The target was a DUF2262 domain-containing protein from Burkholderiales, possibly a single domain of the full protein. Its site comprised a helix, the C-terminal strand and nearby loops. The starting design was an 81-residue minibinder that met this surface mainly through its first helix, its fourth strand and the loop preceding that strand.

Target sequence: MDHPVLGRLEPDPQISGELAGSVTLNGATIELRIEPGEDTLEATLASASHAVTSLADLDARCRALAAAEFLGSYNSDWRFGARDQADGTTETFEKPLLDAAGFAAALQPVALDVRGARSLGLSYGDGDMFWGHWVRVGSFDGPGFEDTHVSLEG

Starting binder sequence: MIYELYKLMWQDKVKNEEEVDKYFEEYKEYVKVLDKFEEKEGLEVYISYALEDDGKYYIFSLSLNPKPIRGPYFNLTVVRR

This is the structural model for those sequences.
Amino acid sequence: MDHPVLGRLEPDPQISGELAGSVTLNGATIELRIEPGEDTLEATLASASHAVTSLADLDARCRALAAAEFLGSYNSDWRFGARDQADGTTETFEKPLLDAAGFAAALQPVALDVRGARSLGLSYGDGDMFWGHWVRVGSFDGPGFEDTHVSLEG
Amino acid sequence: MIYELYKLMWQDKVKNEEEVDKYFEEYKEYVKVLDKFEEKEGLEVYISYALEDDGKYYIFSLSLNPKPIRGPYFNLTVVRR
Repeated sequence: MDHPVLGRLEPDPQISGELAGSVTLNGATIELRIEPGEDTLEATLASASHAVTSLADLDARCRALAAAEFLGSYNSDWRFGARDQADGTTETFEKPLLDAAGFAAALQPVALDVRGARSLGLSYGDGDMFWGHWVRVGSFDGPGFEDTHVSLEG
Repeated sequence: MIYELYKLMWQDKVKNEEEVDKYFEEYKEYVKVLDKFEEKEGLEVYISYALEDDGKYYIFSLSLNPKPIRGPYFNLTVVRR
């Protein structure tokens, strides 16, 4: 289907009832995933359209929320590690300390998911801060993002 | 402590509930398991653990699907409020 705000939406080849598309965020193309669930398609698309219309502002908020929850763990733990080398030695590494702005800037947007009229989230590649996880910032109260949760996904 | 425990399980490529249970039992003096339940998110089915660590609350989830379709294999969610 073609949507005036969301663009081309196709049925997902693997997941029945999901629609797949793409949107642009600050010059990057990210995935758009839409699942009505128990809500109407129309209500779900309205929620997605609202989110996409304000996507740059939503992205800035989500990055700040992710930093608020995970920056401390990165600075105190995940930035340190050890890697075995081919020559039998062990190399330790220490990534730079980050502030909240540096953390937020390191996130690489990947996808916007919209599930029904109230549930949505932005997913980010972690910039290797958590060794290849995704970071997701989600909302249970629609694109207003007042009831949020933040996850590490591996 | 929960982030460090999560990191250990991720590095060890923990694949099943039995292995997760062993990690939480070993670290029970630091991370308290408050509840354990199955939950469904989209097409994915998870075994989830409600956790407390130093006065903060989390949900750790492991996919029960042999190969997750669209969702994560592991996740750790910070519970707000």

All structures and effects on binding were computed, and none was tested experimentally. Each step made substitutions in the binder and was compared with the parent sequence, the leading design at that point.

## Step 1: R70->K, P72->R

Binder loop residue R70 formed salt bridges with target D12 and E18 and lay against I15 and R33, while P72 touched target E153. Against the parent sequence, the pair was predicted to leave binding about unchanged, and it was not kept. R72 gained a salt bridge to target E153, but K70 lost the arginine's contacts and approached the positive target R115. Gain and loss may have cancelled.

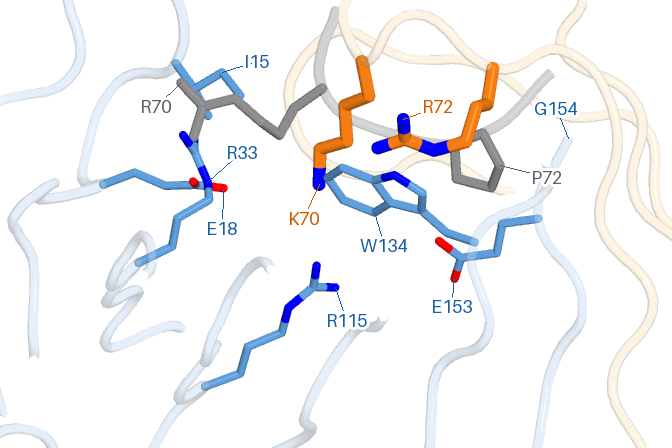
R70->K and P72->R near target E18, R115 and E153, with old side chains gray, new ones orange and target residues blue. Here and below, any dashes link polar atoms that lie close in one sampled model; some don't hold up in repeat predictions, and the text doesn't count them.

## Step 2: P72->S, F74->S, L76->P

Binder P72 touched target E153, and in strand 4, F74 and L76 made backbone hydrogen bonds to target G154 and L152. The variant's engagement with the target likely faded, so it was dropped. No reliable complex emerged. Proline lacks a backbone NH and plausibly disrupted strand pairing, though its effect was not isolated.

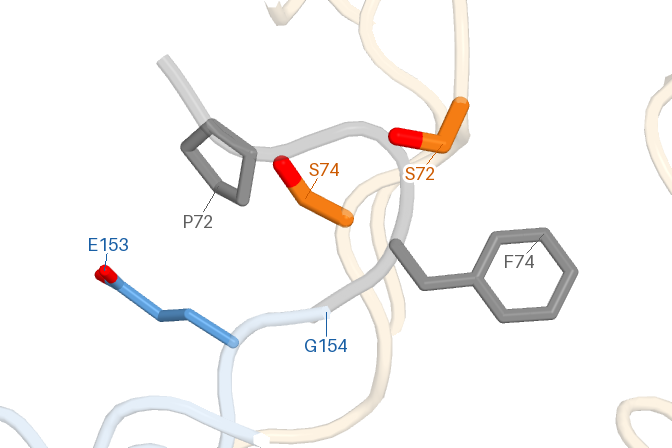
F74->S and P72->S near target E153 and G154, overlaid on the parent's pose.

## Step 3: Y73->E, V78->A

In binder strand 4, Y73 and V78 made backbone hydrogen bonds to target G154 and V150, and V78 also rested against target E69 and F70. Predicted affinity turned out higher, and the variant became the parent sequence. The backbone bonds survived, while the smaller A78 no longer reached target F70. These contacts did not explain the gain.

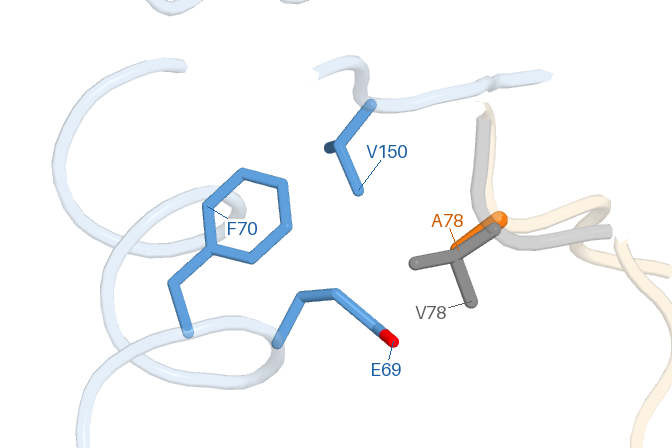
V78->A beside target E69, F70 and V150.

## Step 4: Y58->F

Binder Y58, in strand 3, only grazed target E69. Relative to the parent sequence, the substitution made the modeled interaction far weaker, and it was discarded. The binder could not be placed with confidence. Only a hydroxyl had been removed, which suggested a polar role for that group that the slight contact did not reveal.

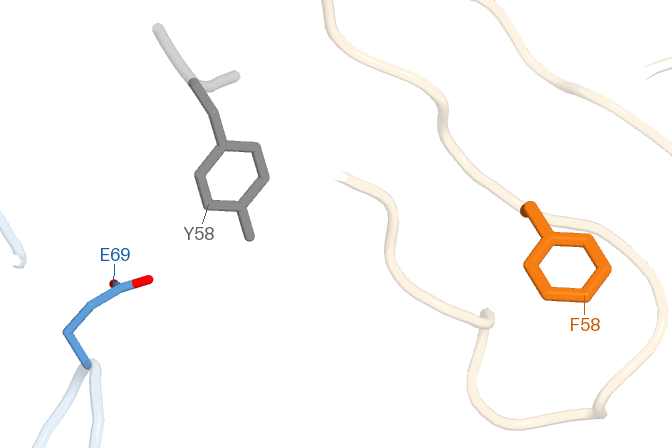
Y58->F near target E69, overlaid on the parent's pose.

## Step 5: R80->K

Binder R80, late in strand 4, brushed target T148. Lysine here was predicted to leave binding essentially as it was, and the parent sequence stayed. K80 made the same faint contact and kept the positive charge, probably making it an adequate stand-in.

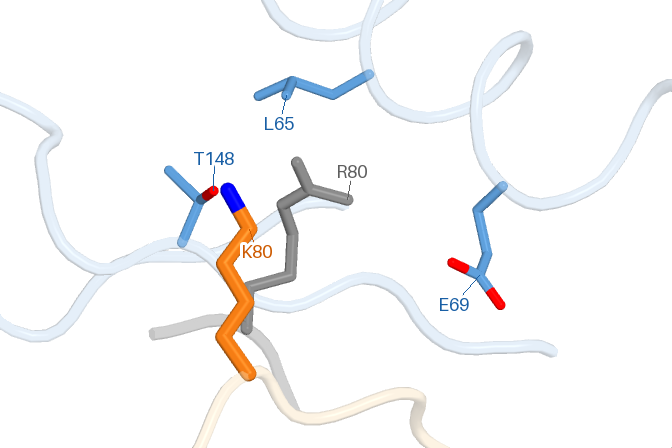
R80->K near target L65, E69 and T148.

## Step 6: F74->N, T77->W, R80->T

Binder F74 paired with the backbone of target G154, T77 touched target H149 and hydrogen-bonded to S151, and R80 skimmed target T148. With these substitutions, the target was expected to be held far more weakly, so they were dropped. No dependable binding mode remained. Bulky tryptophan may have crowded the paired strands and forfeited threonine's hydrogen bond, but the other changes could also have contributed.

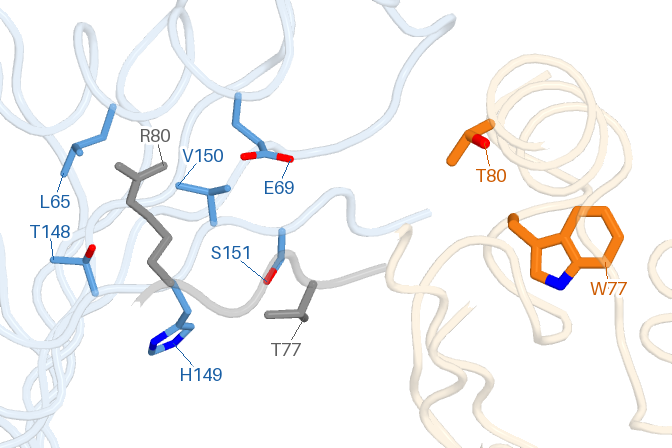
T77->W and R80->T near target T148, H149 and S151, overlaid on the parent's pose.

## Step 7: P72->N

Binder P72 sat against target E153, just before strand 4. The substitution was predicted to give a better binder and was carried forward. N72 itself scarcely touched the target, but binder R80 gained a backbone hydrogen bond to target T148, and R81 a salt bridge to target D147. Binder K7 and Q11 lost contact with target W131, and binder E41 with target R115. A freer loop may have let the strand pair farther along.

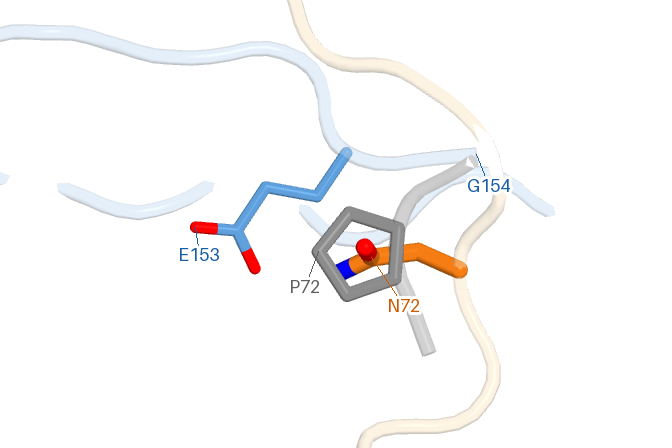
P72->N beside target E153 and G154.

## Step 8: I69->S, F74->M

Binder loop residue I69 by now had no lasting target contact, and F74 bonded to target G154 through its backbone. Engagement with the target likely intensified, making this variant the parent sequence. S69 stayed clear of the target and M74 kept the backbone bond. Binder E41 regained its salt bridge to target R115, while binder E4 lost contact with target D77. Any benefit seemed indirect and could not be assigned to either substitution.

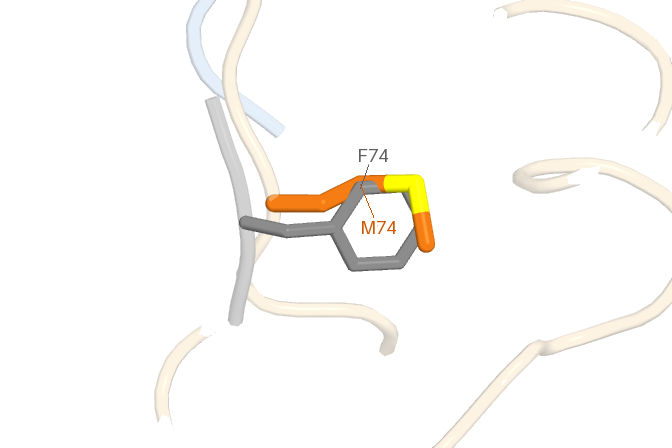
F74->M, with no target residue close enough to be drawn.

## Step 9: N75->R

Binder N75, in strand 4, lay against target E153. Computed affinity came out about the same, and asparagine was retained. R75 touched the same glutamate without forming a salt bridge, and the bridge from binder E41 to target R115 disappeared. An opposite charge nearby evidently did not guarantee a useful pairing.

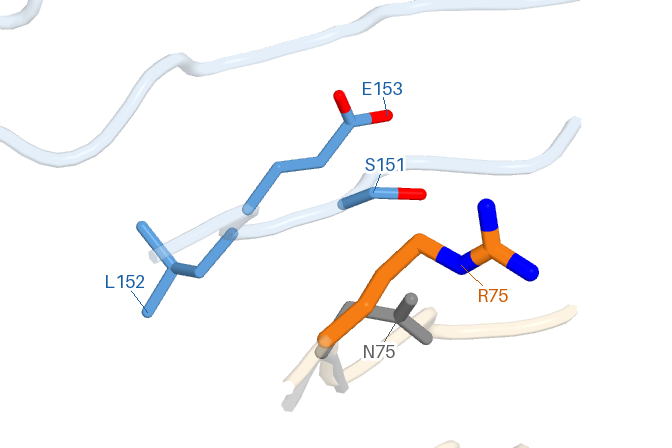
N75->R beside target S151, L152 and E153.

## Step 10: E73->D

Binder E73 made only marginal contact with target G154. Shortening it made the predicted interaction neither stronger nor weaker, so glutamate stayed. D73 was equally peripheral, although binder Y3 picked up contact with target L152. The acid's length probably mattered little here.

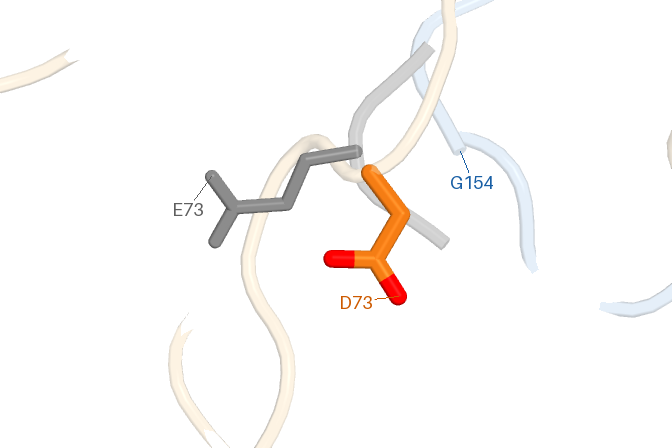
E73->D near target G154.

## Step 11: Y3->V, K7->N, L76->V

In binder helix 1, Y3 hydrogen-bonded to target E69 and lay against F70 and S73. Binder K7 formed a salt bridge with target D77, bonded to the backbone of D77 and F80, and touched W78. Binder L76 paired with the backbone of target L152. Together, the substitutions strengthened predicted binding and were adopted.

V3 nestled against target F70, S73 and W78, N7 hydrogen-bonded to target D77, and V76 added side-chain contact with target L152. Binder E4 gained a hydrogen bond to target S73. Smaller side chains may have let the helix settle closer, and valine suits strands, but no substitution was tested alone.

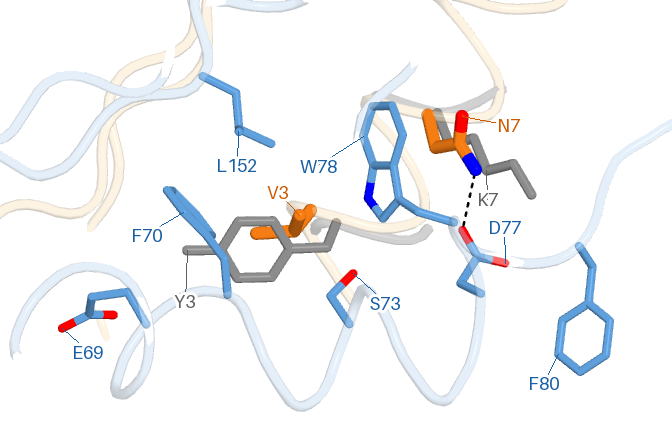
Y3->V and K7->N among target F70, S73, D77 and W78.

## Step 12: D53->E, A78->V

Binder D53, in strand 2, had no consistent target contact, while A78 touched target E69 and paired with V150. The variant was expected to hold the target about equally tightly and was not kept. E53 remained off the interface, V78 recovered contact with target F70, and binder K56 gained a salt bridge to target E69. Position 78 seemed to accept either small nonpolar residue, hinting that Y73->E had mattered more in step 3.

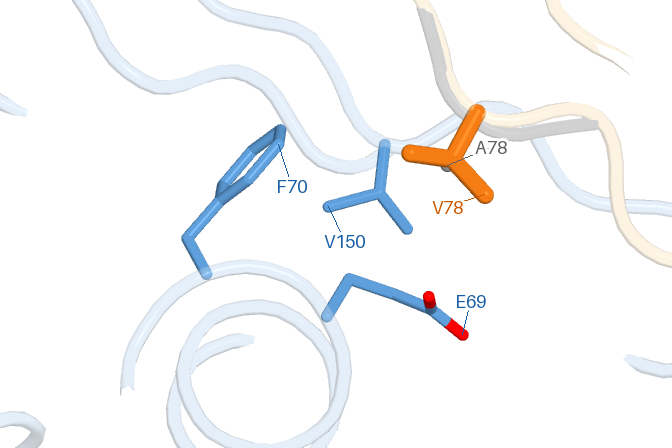
A78->V beside target E69, F70 and V150.

## Step 13: N7->K, N72->P

Binder N7 hydrogen-bonded to target D77 and touched W78, while N72 had no persistent contact. Restoring both original residues was predicted to give a comparable binder, so the parent sequence stood. K7 recovered its salt bridge to target D77, and P72 touched target E153 and G154. Either the reversions offset each other, or the advantage of N72 depended on the surrounding sequence.

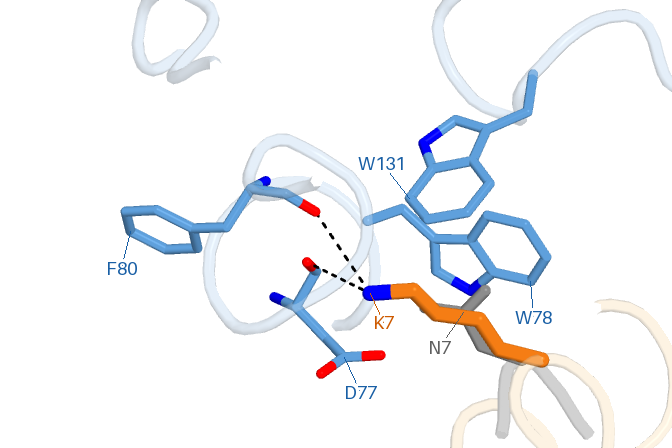
N7->K near target D77, W78, F80 and W131.

## Step 14: Y6->W, N7->Y

Binder Y6 lay against target W78 and H133 and hydrogen-bonded to the histidine, while N7 bonded to target D77. Engagement likely fell sharply, and the variant was set aside. Modeling yielded no credible arrangement. The larger rings may have overfilled the space around target W78 and disrupted these hydrogen bonds.

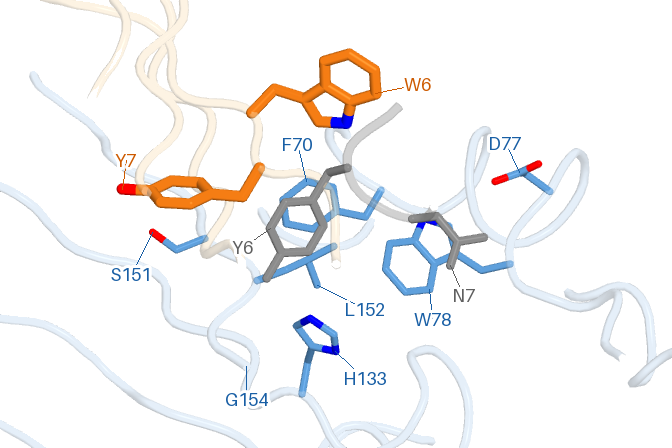
Y6->W and N7->Y near target D77, W78 and H133, overlaid on the parent's pose.

## Step 15: E41->H

Binder E41, in strand 1, formed a salt bridge with target R115. Predicted affinity turned out far lower, and glutamate was kept. The variant's placement was uncertain. Histidine cannot supply the negative charge that complements arginine, but the bridge had vanished without penalty in steps 7 and 9, so its loss alone was an incomplete explanation.

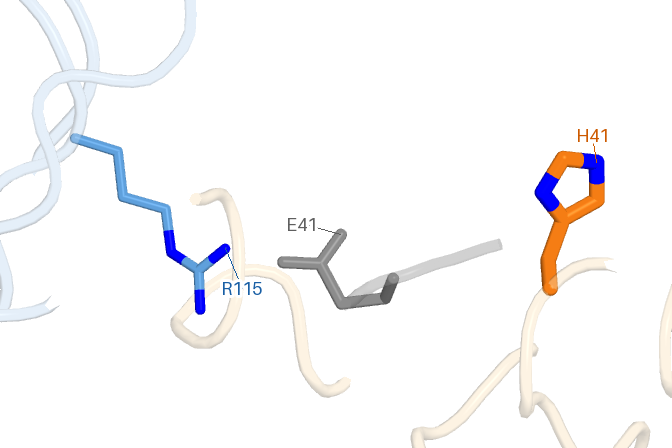
E41->H near target R115, overlaid on the parent's pose.

## Step 16: E4->R, Y6->F, M74->L

Binder E4 hydrogen-bonded to target S73 and touched D77, Y6 engaged target W78 and H133, and M74 paired with target G154. These substitutions made the modeled interaction far weaker and were not adopted. No trustworthy complex was obtained. Phenylalanine lacks the hydroxyl that probably bonded to target H133, but the charge reversal or the leucine could also have been responsible.

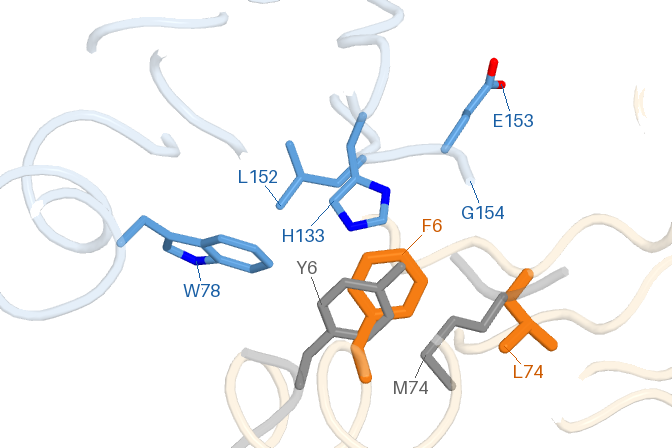
Y6->F and M74->L near target W78, H133, L152 and G154.

## What the predictions favored

The best design came from step 11 and carried Y3->V, K7->N, I69->S, P72->N, Y73->E, F74->M, L76->V and V78->A. It had a confidently modeled interface and was predicted to bind far better than the start.

Final binder sequence: MIVELYNLMWQDKVKNEEEVDKYFEEYKEYVKVLDKFEEKEGLEVYISYALEDDGKYYIFSLSLNPKPSRGNEMNVTAVRR

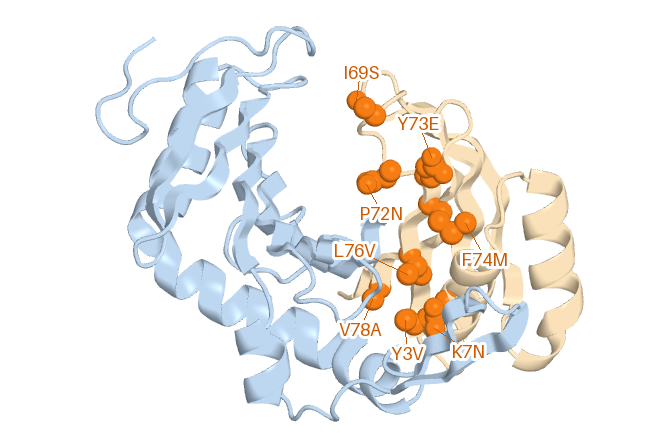
The final complex, with the target pale blue, the binder pale orange and side chains that differ from the start as orange spheres.

The predictions favored a binder strand whose positions 74, 76, 78 and 80 paired with the backbone of target G154, L152, V150 and T148. Suitable side chains were methionine at 74, valine at 76, a small polar threonine at 77, alanine or valine at 78, and basic residues at 80 and 81 near target E69 and D147.

On the binder helix, they favored a compact nonpolar residue at 3 against target F70 and W78, glutamate at 4 for target S73, tyrosine at 6 and tryptophan at 10 against target H133, and asparagine or lysine at 7 for target D77.

The clearest things to avoid were histidine in place of binder E41 and phenylalanine in place of binder Y58, each tested alone. Proline or tryptophan within the pairing strand, replacement of Y6, an aromatic at 7 and arginine at 4 were also disfavored, though only in combination with other substitutions.